# Shaping a minibinder for a Microvirga phasin domain protein

The target is a phasin domain-containing protein from Microvirga, and the sequence shown may be a single domain of it. Its binding site combines a mostly nonpolar helical surface with neighboring loops.

Target sequence: MSSQTAEVRRTVPRTIALEMRLLPVEWRAVLFGLGSFILDLQHAAKELEEADAIAPPTLATTLTAFQMTIRTTLSLRSAIEAALERSQSTQRYNRVRTSTPRRVSVRHASVSVLPSILDDAAQKLWDTGHAAQADAMRSIAREVSSALP

Starting minibinder, 93 residues in four helices: SREEAIEEVEDFLERFEEQLREAARDESLPPRQRVTLMNEELVPEGLEELEEMGRLIGPEDFEEAEARFYFLYMRVLMSNADVADVIAELLRE

Folding the sequences together gives this model.
Amino acid sequence: MSSQTAEVRRTVPRTIALEMRLLPVEWRAVLFGLGSFILDLQHAAKELEEADAIAPPTLATTLTAFQMTIRTTLSLRSAIEAALERSQSTQRYNRVRTSTPRRVSVRHASVSVLPSILDDAAQKLWDTGHAAQADAMRSIAREVSSALP
Amino acid sequence: SREEAIEEVEDFLERFEEQLREAARDESLPPRQRVTLMNEELVPEGLEELEEMGRLIGPEDFEEAEARFYFLYMRVLMSNADVADVIAELLRE
């Protein structure tokens, strides 16, 4: 989609599109990275909400940023899951193998930050001693970045 | 034109991330004051600027830009150790 416009579109698209093929295990890694990021944000936002209820709302802007980011990241995760379900339904009809790459096509406001989310998840994997998984996650982040316009 | 406005938004988001990272790393301010500067001045002022540009790019492109705007702030808060510690301290009270 983005690559089909060699002359770069003159009008701004509504949202950024991601279209790529990854192995099922790689899509699970993408979903894991999104989940890890969401969980971190939810913990921080919960603590901010508790502090805001006790103290003056001096961090209202920060709480808004956490809440908005959680919403959009959950929405992105859901969009990817839905795309995978559509691909799975089609492949189930034709008896899909788990080693077969799955194509995902998603238009979403947060697609452009997905590589950064995966890099953050990779750093956590590295910091907790999961070097091979961290390297694989970074490789996926680079592939996602290359697939973006 | 609309394309020019979108380029301005992209340039703005780049500059805004740099501005926040400079504020987060500003050793001339105690970390708590860095958080206050971002929370009360830089981010609200940046949002106003983004909203002004949003009038030119349309609601759907503005929604994307706003999501990226808040994401950048979140990344700065979570990626700078001194600033992240202040957020944690404020949360514990």

Every structure and every change in binding described here comes from computation, not measurement. Each round edits the incumbent, the best design so far, and is judged against it. Target residues are always labeled as such; all others belong to the binder.

## The central helices and their edges

Round 1 combines N39K and E64Q. N39, on helix 2, hydrogen-bonds with target T58, T61 and T62, while E64, on helix 3, rests against target I16 and A109. The pair is a large predicted loss for binding. No reliable bound arrangement emerges. Lysine may be unable to reproduce asparagine's short-range bonds, but either edit could be responsible.

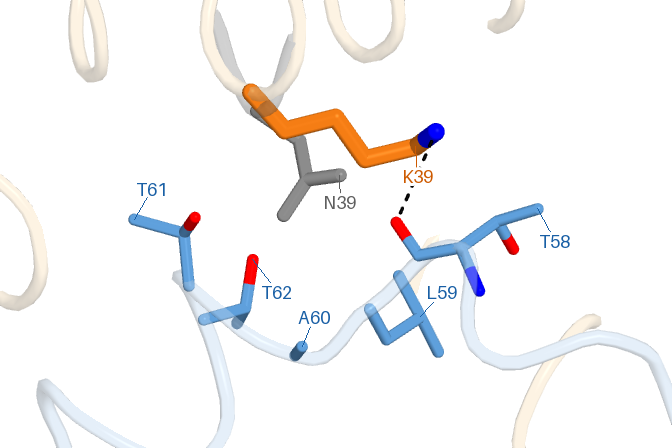
N39K, with the old side chain in gray, the new one in orange, and target residues T58 to T62 in blue. Throughout, dashed lines are the polar contacts of just the one model drawn; only those that persist from model to model count as bonds in the text.

Round 2 makes N39S, Y73F and M74F. Like N39, Y73 hydrogen-bonds to target T62; M74 touches target A65, F66 and T69. Little effect on affinity is expected, and the incumbent stays. The binder shifts, S39 keeps only a backbone bond to target T61, F73 loses its hydrogen bond, and F74 reaches target F37 and L41. Added packing may offset the lost polar contacts.

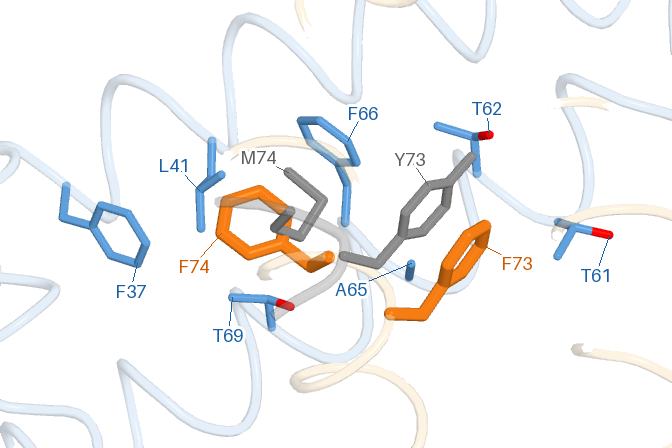
M74F and Y73F among target F37, L41, T62, A65 and F66.

Round 3 tries A67E, where alanine grazes target T72 and S110. The variant is predicted to bind less strongly and is dropped. E67 lies against target T72 without a salt bridge, so its charge may lose water without compensation.

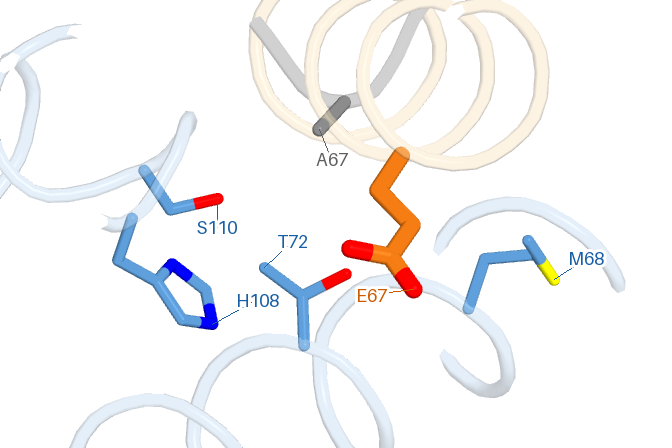
A67E near target M68, T72 and S110.

Round 4 makes L90F on helix 4, where leucine contacts target L59. In a word, the prediction is better, and L90F enters the incumbent. F90 keeps the same partner, but the binder shifts and N39 gains a bond to the backbone of target T61. The larger ring may help by reseating the interface.

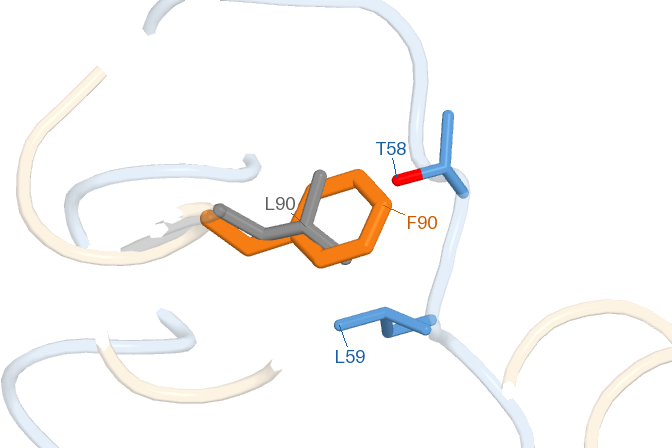
L90F beside target T58 and L59.

Round 5 introduces F71D, replacing a ring nestled among target F37, V113, S116 and I117. The modelled result is a severe loss for binding. No dependable complex is found, probably because burying a carboxylate in this largely hydrophobic patch is costly.

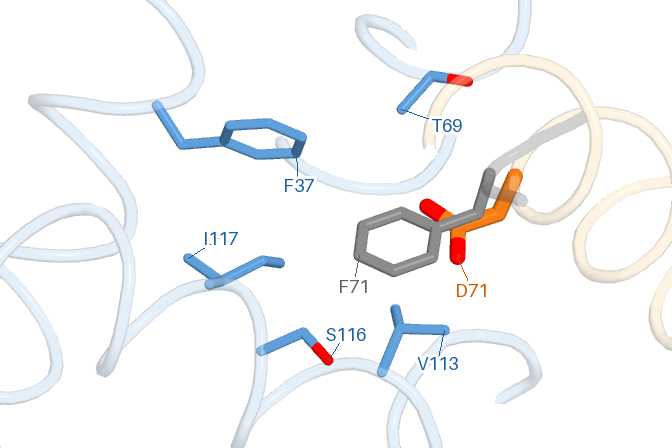
F71D with target F37, V113, S116 and I117.

Round 6 pairs N39G with E64K. N39 bonds to target T58, T61 and T62, and E64 touches target I16 and A109. The expected effect on affinity is strongly detrimental. The binder cannot be placed with confidence. Glycine has no side chain to form hydrogen bonds, although the charge reversal at 64 may also matter.

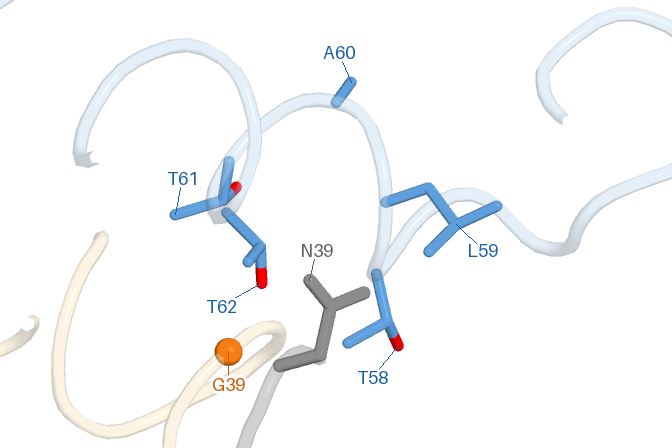
N39G beside target T58, L59, T61 and T62.

Round 7 tests Y70L, where tyrosine covers target T64, A65 and M68. Binding is predicted to weaken. Leucine misses target T64, the binder moves, and N39 loses its bond to the backbone of target T61. The broad ring apparently helps hold the binder in register.

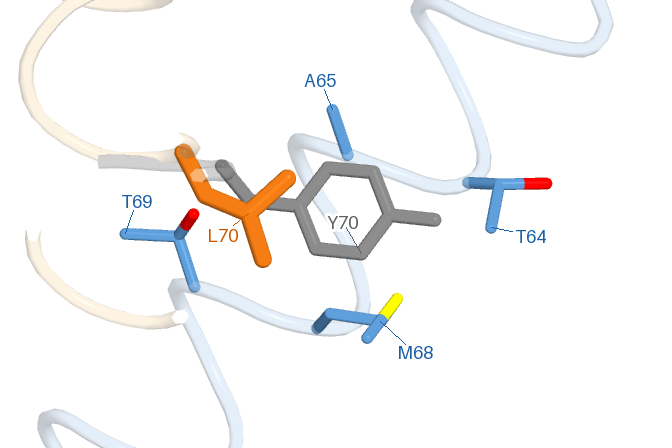
Y70L against target T64, A65 and M68.

Round 8 combines R68F and M74F. R68 only brushes target S112, while M74 contacts target A65 and F66. The computed verdict is better, and both edits are carried forward. F68 meets target P13 and A109, and F74 adds target F37, L41 and T69. As the binder shifts, F71 gives up some packing, but D11 and E14 form salt bridges with target R14. Greater nonpolar burial is a plausible cause, though neither edit can be credited alone.

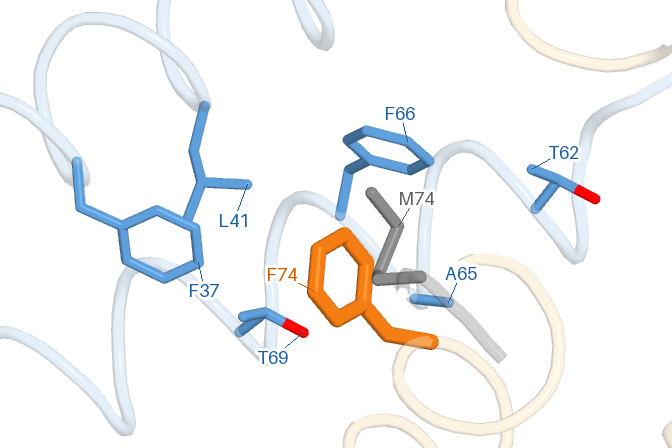
M74F among target F37, L41, A65, F66 and T69.

## The threonine patch and the amino-terminal loop

Round 9 makes N39S and Y73A, replacing two hydrogen-bond partners of target T62. Together they are a major predicted loss for binding. No convincing complex results. Serine was tolerated alongside F73 in round 2, which suggests that the ring at 73 matters, although the backgrounds differ.

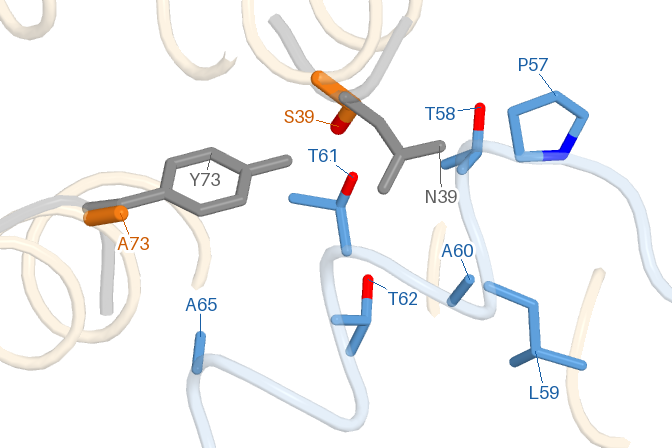
N39S and Y73A near target T58, T61, T62 and A65.

Round 10 pairs R2E with I87M. R2 sits near the like charge of target R9, and I87 contacts target F66. The computed effect on affinity is highly detrimental. E2 finds no lasting partner, M87 merely skims target T62, and E10 and D11 lose their salt bridges to target R14. These losses seem to outweigh any relief of repulsion.

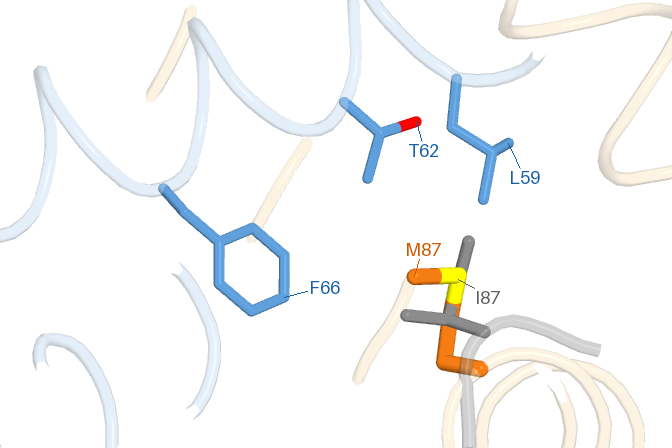
I87M near target L59, T62 and F66.

Round 11 edits helix 1 with I6Q and E10D. I6 touches target V12, while E10 forms a salt bridge with target R14 and bonds to its backbone. The variant is expected to bind less strongly. Both new residues make only glancing contact, and the D11 and E14 salt bridges disappear. Polar glutamine and shorter aspartate probably hold this loop less well.

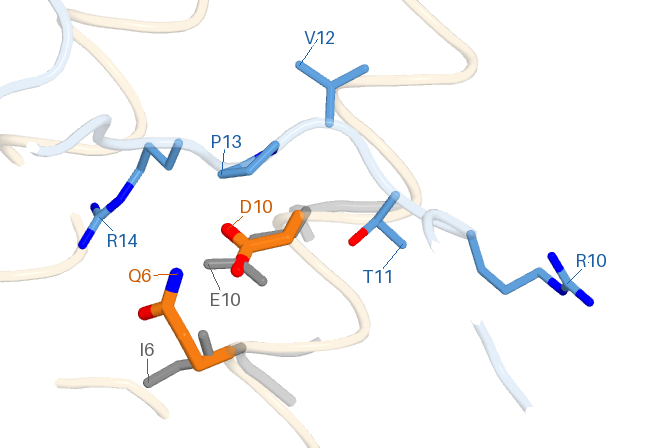
E10D and I6Q along target residues R10 to R14.

Round 12 tries I6F and E64L. I6 lies against target V12, and E64 now pairs with target R71. The prediction, in short, is much worse. The binder shifts, F6 moves onto target R14, which loses its salt bridges with E10 and D11, and L64 has no stable partner. Disrupted charge pairing at either site could explain the result.

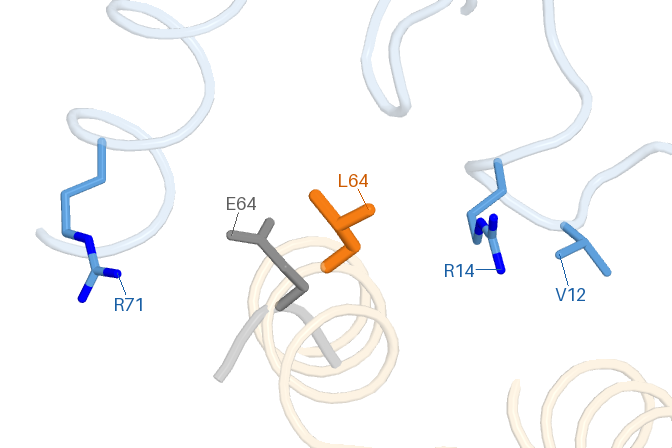
E64L with target V12, R14 and R71.

## The helical face and its rim

Round 13 combines L20I, V43I and Y70R. L20 has no consistent target contact, V43 touches target T61, and Y70 spans target T64, A65 and M68. The set is a heavy modelled loss for binding. No trustworthy placement is found. Arginine's charge on an uncharged surface is a reasonable suspect, but its effect is not isolated.

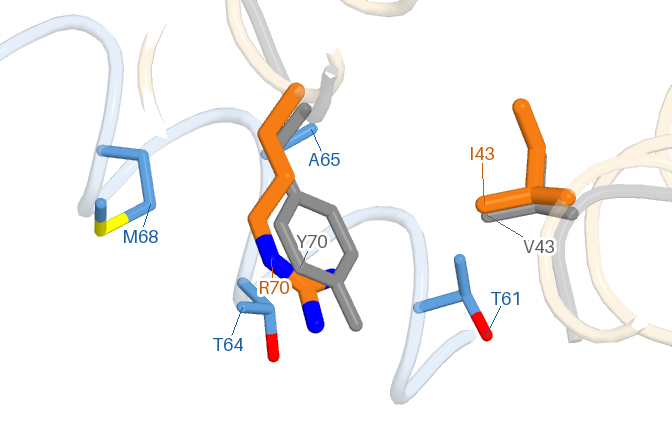
Y70R and V43I beside target T61, T64, A65 and M68.

Round 14 makes E10A, A67E and L91V. E10 pairs with target R14, A67 now touches target R71, and L91 contacts target A44 and L48. The predicted effect on affinity is beneficial, and all three join the incumbent. A10 retains only packing with target R14, E67 forms a salt bridge with target R71, V91 adds target E47, and F90 reaches target A51. Unlike in round 3, E67 has a countercharge, which may explain why it now fits, though the three contributions cannot be separated.

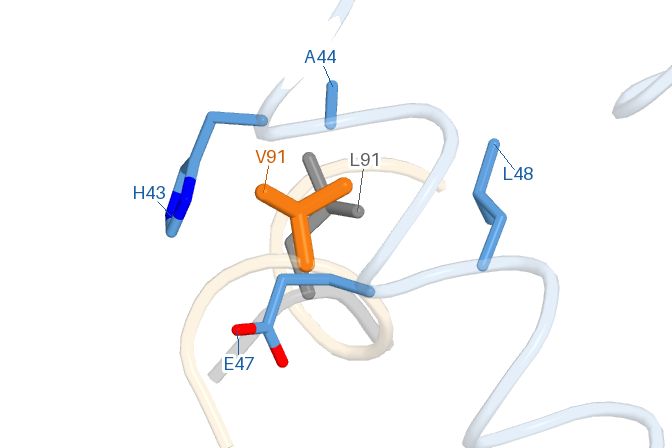
L91V against target A44, E47 and L48.

Round 15 pairs Q19E with N39V. Q19 has no regular target partner, whereas N39 bonds to target T58, T61 and T62. Weaker binding is predicted. E19 stays unengaged, V39 rests on target P57 and T58 without hydrogen bonds, and Y73 loses its hold on target T62. The missing polar network is the likely cause.

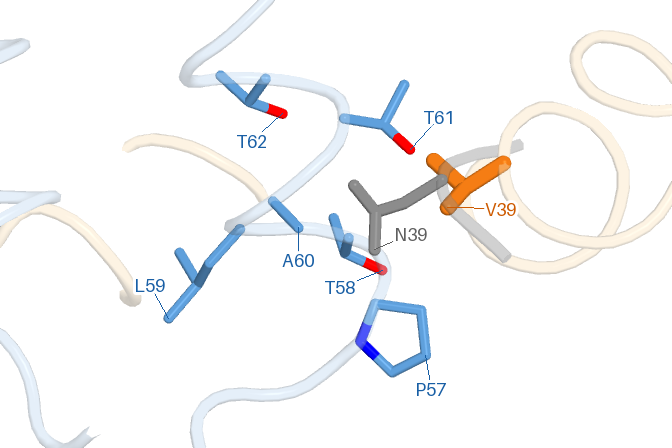
N39V beside target P57, T58, T61 and T62.

Round 16 applies N39V alone, replacing the same hydrogen-bonding asparagine. In a word, the forecast is worse. Valine touches target P57, T58 and T61, but packing apparently cannot replace the amide's bonds. The predicted decline therefore does not require Q19E.

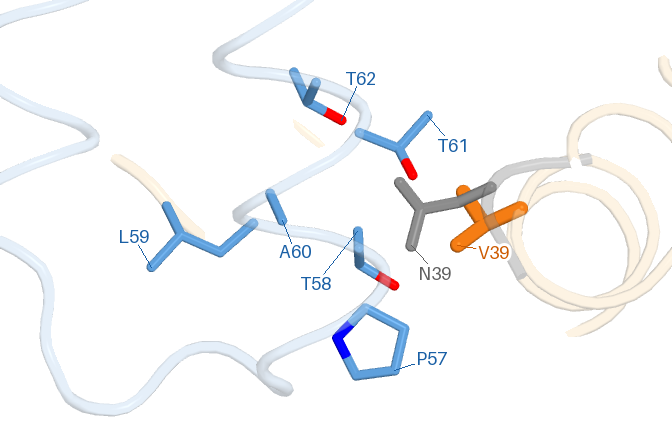
N39V with target residues P57 to T62.

Round 17 makes Y70Q and F90W. Y70 covers target T64, A65 and M68, and F90 contacts target A51 and L59. The pair is a steep computed loss for binding. Q70 loses target A65 and W90 loses target A51. Glutamine may offer too little flat surface, tryptophan may be too bulky, or both.

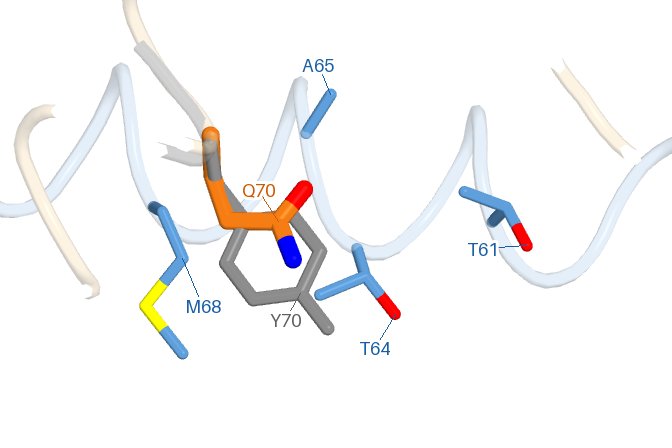
Y70Q near target T64, A65 and M68.

Round 18 combines I87M and E93Y. I87 contacts target F66, while the terminal E93 has no persistent partner. The expected effect on affinity is detrimental. M87 trades target F66 for target T62, Y93 only grazes target A51 and I54, and F90 loses target A51. As in round 10, flexible methionine seems a poor substitute for branched isoleucine, though it is never tested alone.

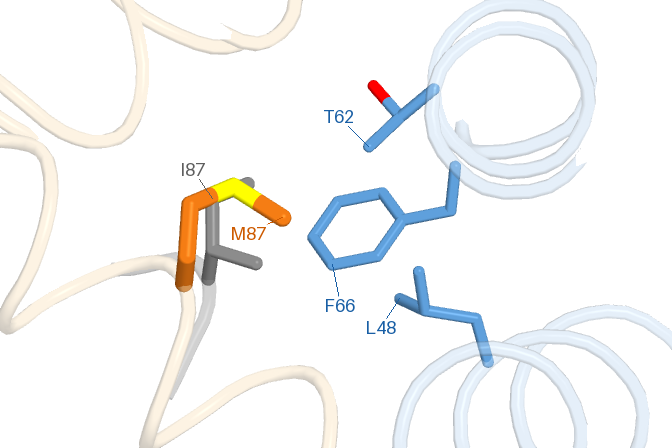
I87M among target L48, T62 and F66.

## The interface as a whole

The best design is the incumbent from round 14, carrying E10A, A67E, R68F, M74F, L90F and L91V. It is predicted to bind far better than the starting design, and its interface is modelled with confidence.

Final sequence: SREEAIEEVADFLERFEEQLREAARDESLPPRQRVTLMNEELVPEGLEELEEMGRLIGPEDFEEAEEFFYFLYFRVLMSNADVADVIAEFVRE

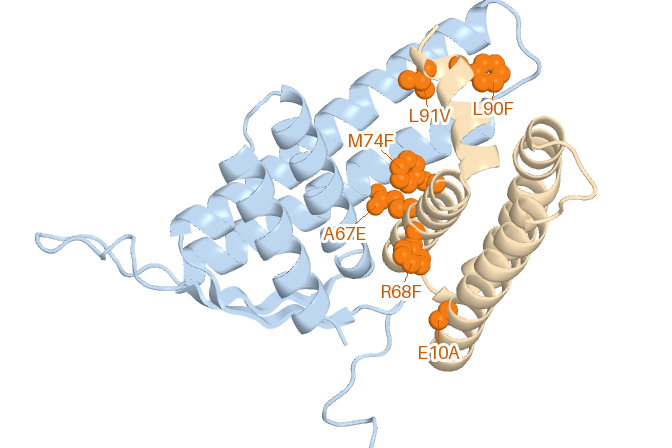
The whole final complex, with the target in pale blue, the binder in pale orange, and side chains that differ from the start as orange spheres.

The predictions favor an aromatic face on helix 3. F68 meets target P13 and A109, Y70 covers target T64, A65 and M68, F71 touches target T69 and V113, and F74 reaches target F37, L41 and F66. Beside this face, they favor asparagine at 39 to hydrogen-bond with target T58, T61 and T62, supported by a ring at 73.

Around the edges, the favored design places nonpolar I87, F90 and V91 against target F66, L59 and L48, respectively, and I6 against target V12. Acidic side chains suit positions with a positive partner in reach: E7, D11 and E14 for target R14, and E63 and E67 for target R71.

The predictions argue against aspartate at 71, valine at 39, removing the ring at 70, and an unpaired glutamate at 67. Combined edits also caution against methionine at 87, replacing I6 or E64, and changes that pull helix 1 away from target R14.